The binder covered a surface made mostly of loops on its target, a glutaredoxin domain-containing protein. The patch offered exposed backbone, two aspartates, a glutamine and several aliphatic side chains, with a helix running between the loops. All structures and effects on binding described here came from prediction, and none was measured in a laboratory.

Target sequence: MADIPIVYTLTVCPACDALRAAWKREGIEYEERRVDQSQDTLDEALDYADTVPIIIHPDGKVEVGFKGMTG

Starting nanobody: QVQLVESGGGLVQAEGSLRLSCLVSGDISILNLAGWYRQAPGKQREFVARINYEDRTEYADSVRGRFTISKDNSKKTLYLQMGSLQPEDTAVYYCRLFDYRLYWGQGTQVTVSS

Co-folded model of the target and the binder:
């Protein structure tokens, strides 16, 4: 059972940057998994969606995008 | 609309070489996370190689040392240099770009005869 959200991201990704900035400002702790750093990580993310960011909440809820934005 | 078009496939004898190209058109300024996949008849599409924004590469074990991925952001083109080709490399090769979302090319046939 995850204690904090898991977020799949790309390093160069404006929507991911928005999430990073917002959650840093709000003090929200999360585990970032960058899909461009590992093919295994990308394969994991693609089981959920074909875009980023992908947010996996501790309760299992999956959100794709951040504030209606992806990429 | 983003479009990926592969070229450079064909028929080649074992131990031969081919260079595949993938031209990306549309509203893409850089090749963020780009790669090659392949699908042989009756098999699942499998990962071949990828290159990220920082030029870090990763290869499937089956092609490591024989294939080289590269890109040219100014030409919006992804390349796959394939050497020491074997019959088991026969497949349709697809380029893929992961940027705003996942984009696939239409594929180019590579056939390696023994």
């Amino acid at each position: 059972m995850a204690d904090i959200p898991i977020v799949y991201t790309l390093t160069v990704c404006p929507a991911c940057d928005a999430l990073r900035a917002a959650w840093k400002r709000e003090g929200i702790e999360y585990e970032e998994r960058r899909v461009d750093q590992s093919q295994d990580t990308l394969d994991e993310a693609l089981d959920y969606a074909d875009t980023v960011p992908i947010i996996i909440h501790p309760d299992g809820k999956v959100e794709v995008g951040f504030k209606g934005m992806t990429g | 609309q983003v479009q990926l078009v592969e070229s450079g496939g064909g028929l080649v004898q074992a131990e031969g070489s081919l260079r595949l190209s993938c031209l990306v058109s549309g509203d893409i300024s850089i090749l963020n996370l780009a790669g090659w996949y392949r699908q042989a008849p009756g098999k699942q599409r499998e990962f071949v190689a990828r290159i990220n924004y920082e030029d870090r590469t990763e290869y499937a074990d089956s092609v490591r040392g024989r294939f080289t991925i590269s890109k040219d952001n100014s030409k919006k083109t992804l390349y796959l240099q394939m050497g020491s080709l074997q019959p088991e490399d026969t497949a349709v090769y697809y380029c893929r770009l992961f940027d705003y979302r996942l984009y696939w090319g239409q594929g180019t046939q590579v056939t390696v005869s023994s």

Residues are numbered sequentially along each chain, not by an antibody scheme. At the start, the binder's CDR1 lay against target L10, V12, V35 and D36, while CDR2 hydrogen-bonded to the target backbone from V35 to Q39. Framework residues Y37 and F47 also met target Q39, and CDR3 covered the area around target L42, L46, D50 and T51.

## Design 1: positions 33, 52 and 102

Three mutations, L to I at position 33, N to I at position 52 and L to I at position 102, were together predicted to be very harmful. Binder L33 had rested on target L10, V35 and D36, N52 had hydrogen-bonded to the D36 backbone, and L102 had covered L46 and D50. The variant could not be placed reliably, and no single mutation could be blamed.

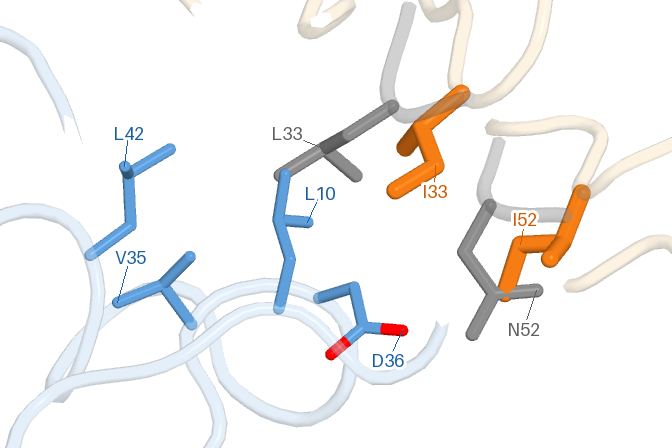
L to I at position 33 and N to I at position 52, with old side chains gray, new ones orange, and target L10, V35, D36 and L42 blue. Throughout, dashed lines are the polar contacts of just the one model drawn; the text goes by what most predictions agree on, which may be fewer bonds.

## Design 2: position 98

The calculation favored F to L at position 98, making this the best design so far. The phenylalanine had touched target L10, V35, L42, D50, T51 and V52, whereas the leucine kept only L10. Lost contacts do not explain a gain, though the ring may have been too bulky for the site.

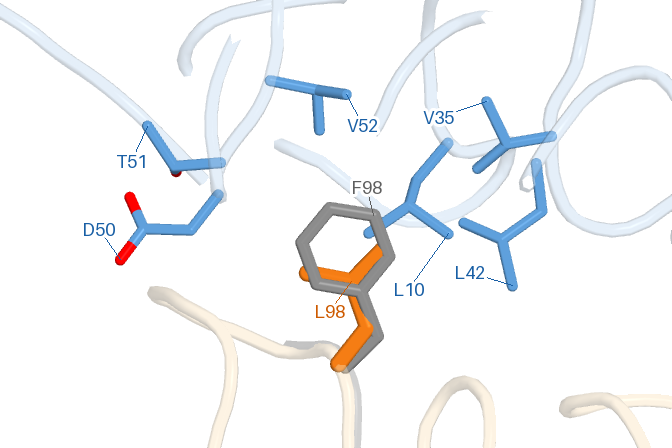
F to L at position 98, among target L10, V35, L42, D50, T51 and V52.

## Design 3: position 102

L to F at position 102 was strongly disfavored. The leucine had lain against target D50, and their backbones had shared a hydrogen bond. With phenylalanine no dependable pose emerged, perhaps because the ring could not fit while the two backbones stayed close.

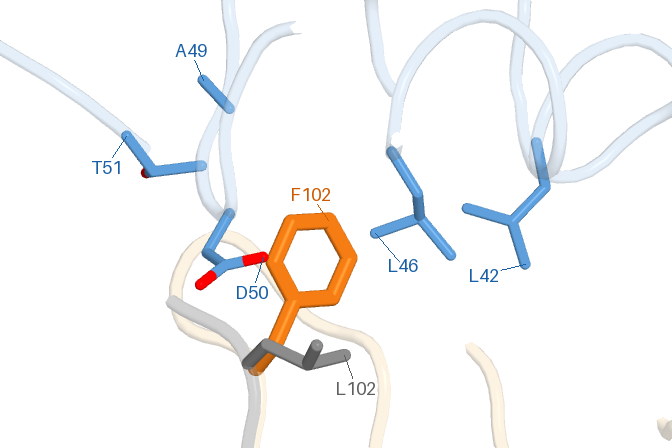
L to F at position 102, near target L42, L46, D50 and T51.

## Design 4: positions 58 and 98

Pairing E to L at position 58 with L to R at position 98 was predicted to do considerable harm. Binder E58 had hydrogen-bonded to the backbone of target Q39, which a leucine side chain cannot do, and arginine brought a charge to where L98 had met target L10. Either could explain why the model no longer settled on a pose.

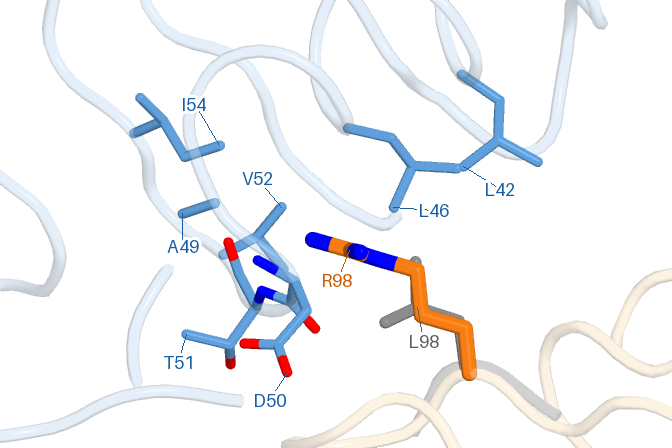
L to R at position 98, with target residues including L42, L46, D50 and V52.

## Design 5: positions 32, 50 and 58

N to I at position 32, R to H at position 50 and E to H at position 58 were heavily disfavored as a set. Binder N32 had hydrogen-bonded to the target backbone at V12, R50 at V35, D36 and S38, and E58 at Q39. The placement became uncertain, plausibly because so much polar anchoring was disturbed at once.

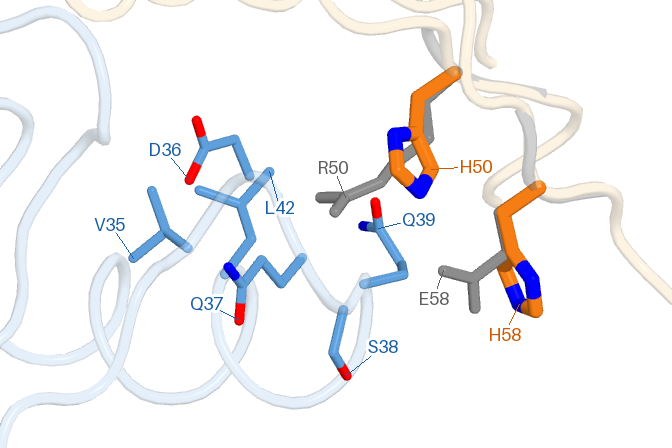
R to H at position 50 and E to H at position 58, laid onto the earlier pose beside target V35 to Q39 and L42.

## Design 6: position 54

E to D at position 54 was predicted to be harmless, but brought no gain and was not kept. Neither acid made a lasting contact with the target, so shortening the side chain presumably mattered little. Nearby, binder N52 picked up a contact with target D36.

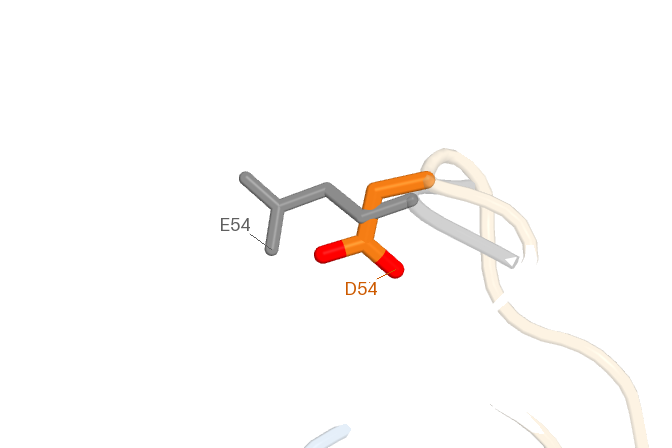
E to D at position 54, with no target residue close enough to be drawn.

## Design 7: position 53

The calculation was indifferent to Y to S at position 53, and design 2 remained the best design so far. Serine touched target V12 as tyrosine had, and binder N52 again came against target D36. The aromatic ring therefore seemed dispensable.

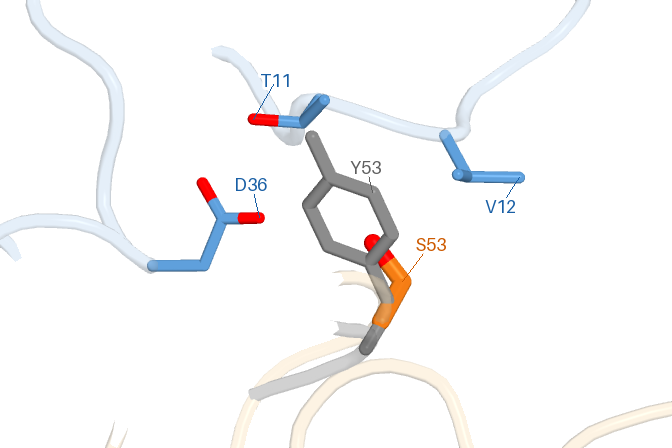
Y to S at position 53, beside target T11, V12 and D36.

## Design 8: positions 52, 100 and 101

Together, N to T at position 52, Y to S at position 100 and R to K at position 101 were predicted to be helpful, and all were carried forward. Binder T52 leaned on target D36 in place of the asparagine's hydrogen bond, while S100 kept the backbone hydrogen bond to target T51. K101 only grazed target D50 and T51, giving up the arginine's salt bridge to D50.

Elsewhere, binder R56 gained a hydrogen bond to the target D36 backbone, L102 regained target L46, and L33 lost touch with target L42. Binder E54 also came close to the like charge of target D36. With such mixed changes, the gain could not be assigned to one mutation.

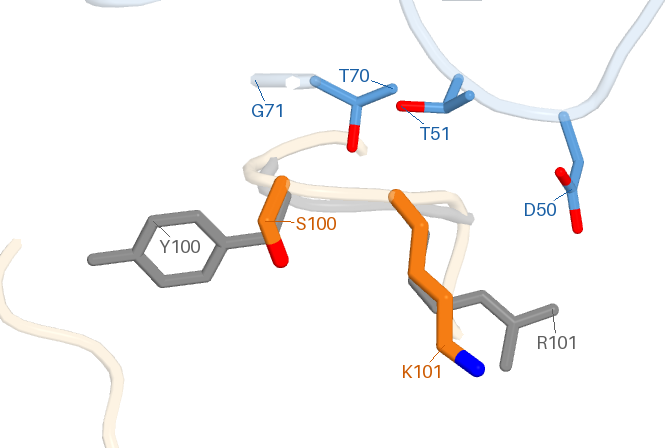
Y to S at position 100 and R to K at position 101, near target D50, T51, T70 and G71.

## Design 9: positions 100 and 102

Compared with design 8, S to L at position 100 plus L to H at position 102 was sharply disfavored. Binder S100 and L102 had held target T51 and D50 through backbone hydrogen bonds, and the variant had no convincing pose. Polar histidine may have been a poor neighbor for target L46, although its effect was not isolated.

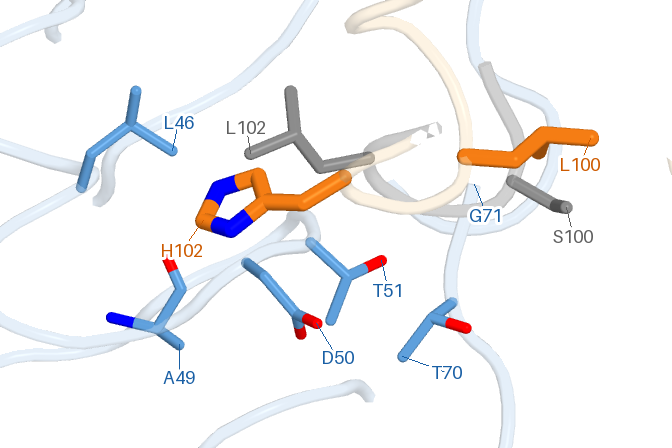
S to L at position 100 and L to H at position 102, laid onto the earlier pose near target L46, D50, T51 and G71.

## Design 10: positions 33, 54 and 102

L to Y at position 33, E to V at position 54 and L to F at position 102 were predicted to be very harmful in combination. Valine removed the like charge near target D36, but two interface leucines became larger aromatics, and the complex could not be modelled with confidence. Phenylalanine at position 102 had been strongly disfavored alone, so it may have been enough here.

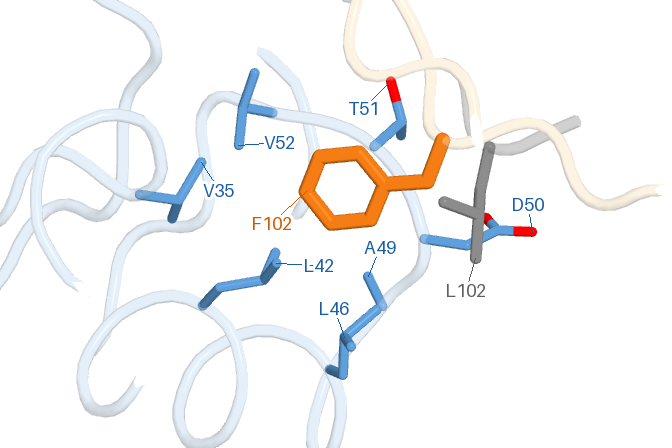
L to F at position 102, with target residues including L42, L46, D50 and T51.

## Design 11: positions 52 and 99

With T to I at position 52 and D to S at position 99, the design was strongly disfavored. Binder T52 had rested on target D36, while D99 had only brushed target L10 and G71, and the variant's pose was unresolved. Isoleucine at position 52 had now appeared in two disfavored designs, suggesting a poor fit beside the aspartate, though both carried other mutations.

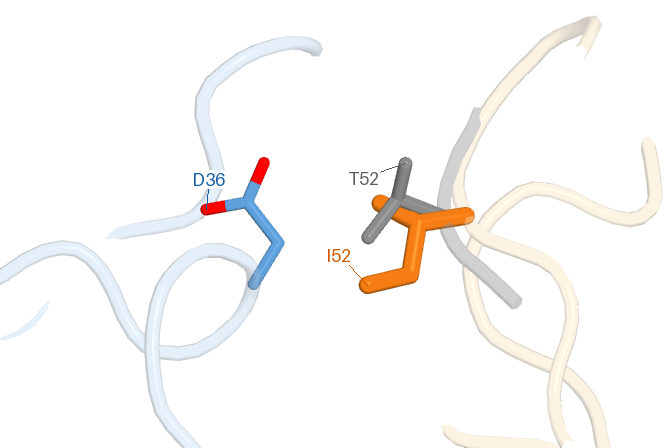
T to I at position 52, next to target D36.

## Design 12: position 50

R to I at position 50 was predicted to be severely harmful. The arginine had lain along target D36, S38 and Q39 and hydrogen-bonded to the backbone of V35, D36 and S38. An isoleucine side chain has no donors for those carbonyls, which probably explains why no reliable pose remained.

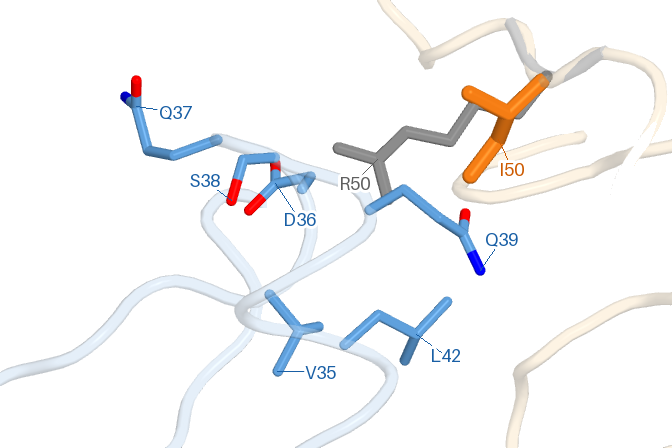
R to I at position 50, laid onto the earlier pose beside target V35 to Q39 and L42.

## Design 13: positions 96 and 101

R to M at position 96 with K to R at position 101 was favored by the calculation and became the best design so far. The restored R101 formed its salt bridge with target D50 again. Binder R96 had skimmed target Q39, L42 and L46, and methionine skimmed only L42. Both the salt bridge and the removal of a charge near the leucines could have helped, but they were not tested separately.

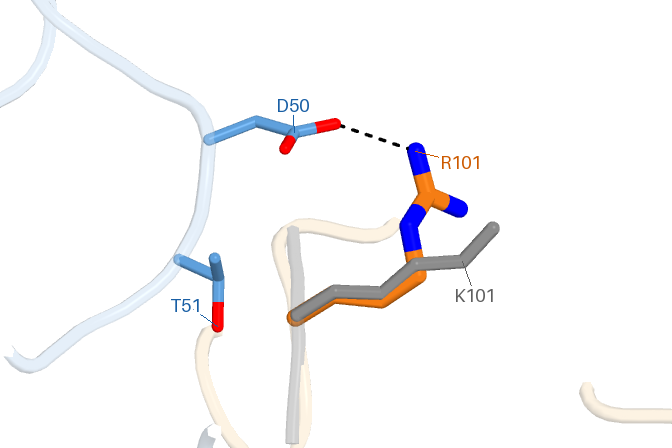
K to R at position 101, beside target D50 and T51.

## Design 14: position 98

Against design 13, L to V at position 98 was heavily disfavored. The leucine had reached target L10, and with valine the binder could not be placed with any certainty. Since leucine had also been preferred to phenylalanine, the site seemed to suit an intermediate size, with the β-branched valine probably too short.

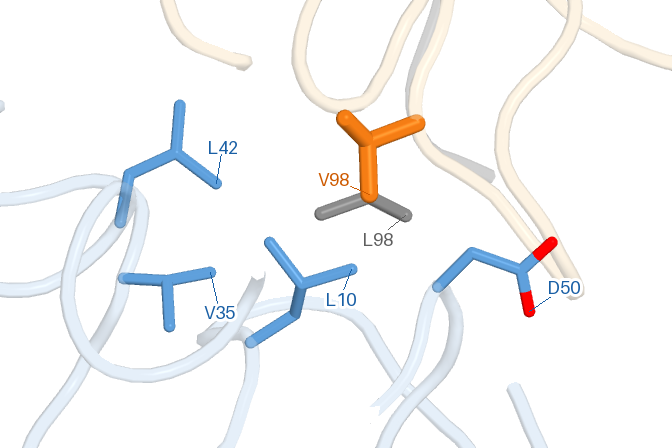
L to V at position 98, among target L10, V35, L42 and D50.

## Design 15: position 50

On its own, R to H at position 50 was predicted to do great harm, and it left no trustworthy pose. Histidine can donate hydrogen bonds, but it probably lacked the reach and the multiple donors with which arginine spanned the target backbone at V35, D36 and S38.

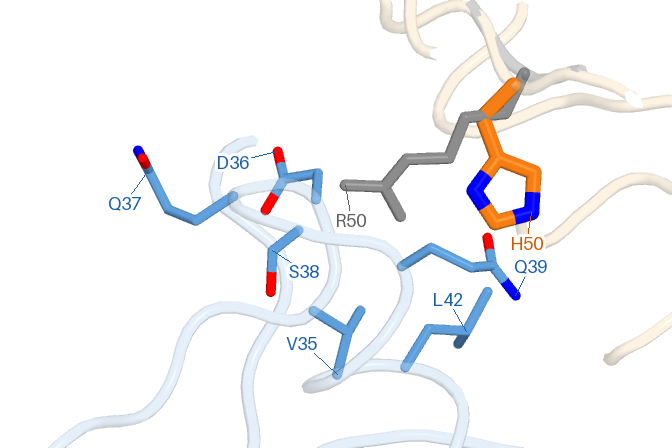
R to H at position 50, laid onto the earlier pose near target V35 to Q39 and L42.

## Design 16: position 100

S to Y at position 100 came out neutral in the calculation, so serine stayed. Both residues hydrogen-bonded to target T51 through their own backbone, which would explain why the side chain mattered little. It also suggested that serine had not driven the gain in design 8.

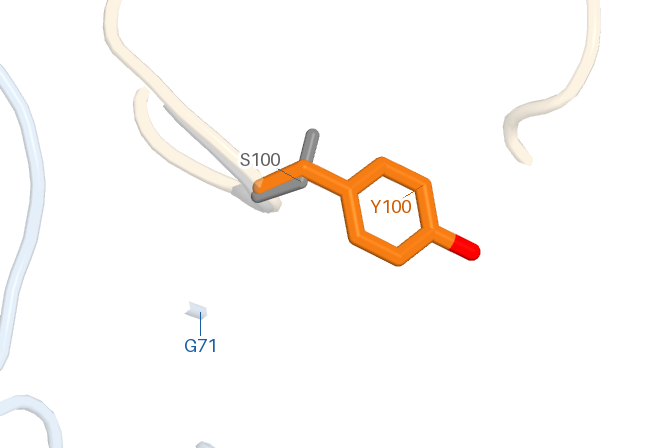
S to Y at position 100, near target G71.

## The final design

Design 13 was the best overall, and the calculation favored it strongly over the start, with a confidently predicted interface. It carried N to T at position 52, R to M at position 96, F to L at position 98 and Y to S at position 100.

Final sequence: QVQLVESGGGLVQAEGSLRLSCLVSGDISILNLAGWYRQAPGKQREFVARITYEDRTEYADSVRGRFTISKDNSKKTLYLQMGSLQPEDTAVYYCMLLDSRLYWGQGTQVTVSS

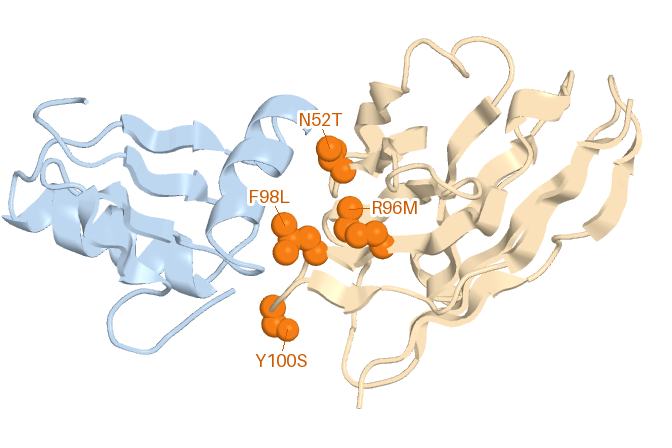
The whole final complex, with the target pale blue, the binder pale orange and the side chains that differ from the start as orange spheres.

## What this target wanted

The predictions favored a binder that met the target's exposed loop backbone with hydrogen bonds and its hydrophobic spots with medium-sized aliphatic side chains. The clearest preferences were arginine at position 50 for the backbone of target V35, D36 and S38, leucine at position 98 against target L10, and leucine at position 102 against target L46 and D50. Binder T52, M96 and R101, the last paired with target D50, were favored only in combinations. Binder N32, L33 and E58 looked worth keeping, though none was changed alone, and the framework contacts with target Q39 went untested.

Binder positions 53, 54 and 100 tolerated the single mutations tried. The predictions argued against shortening the arginine at position 50, placing an aromatic ring at position 102, or going larger or smaller than leucine at position 98, and more tentatively against isoleucine at position 52.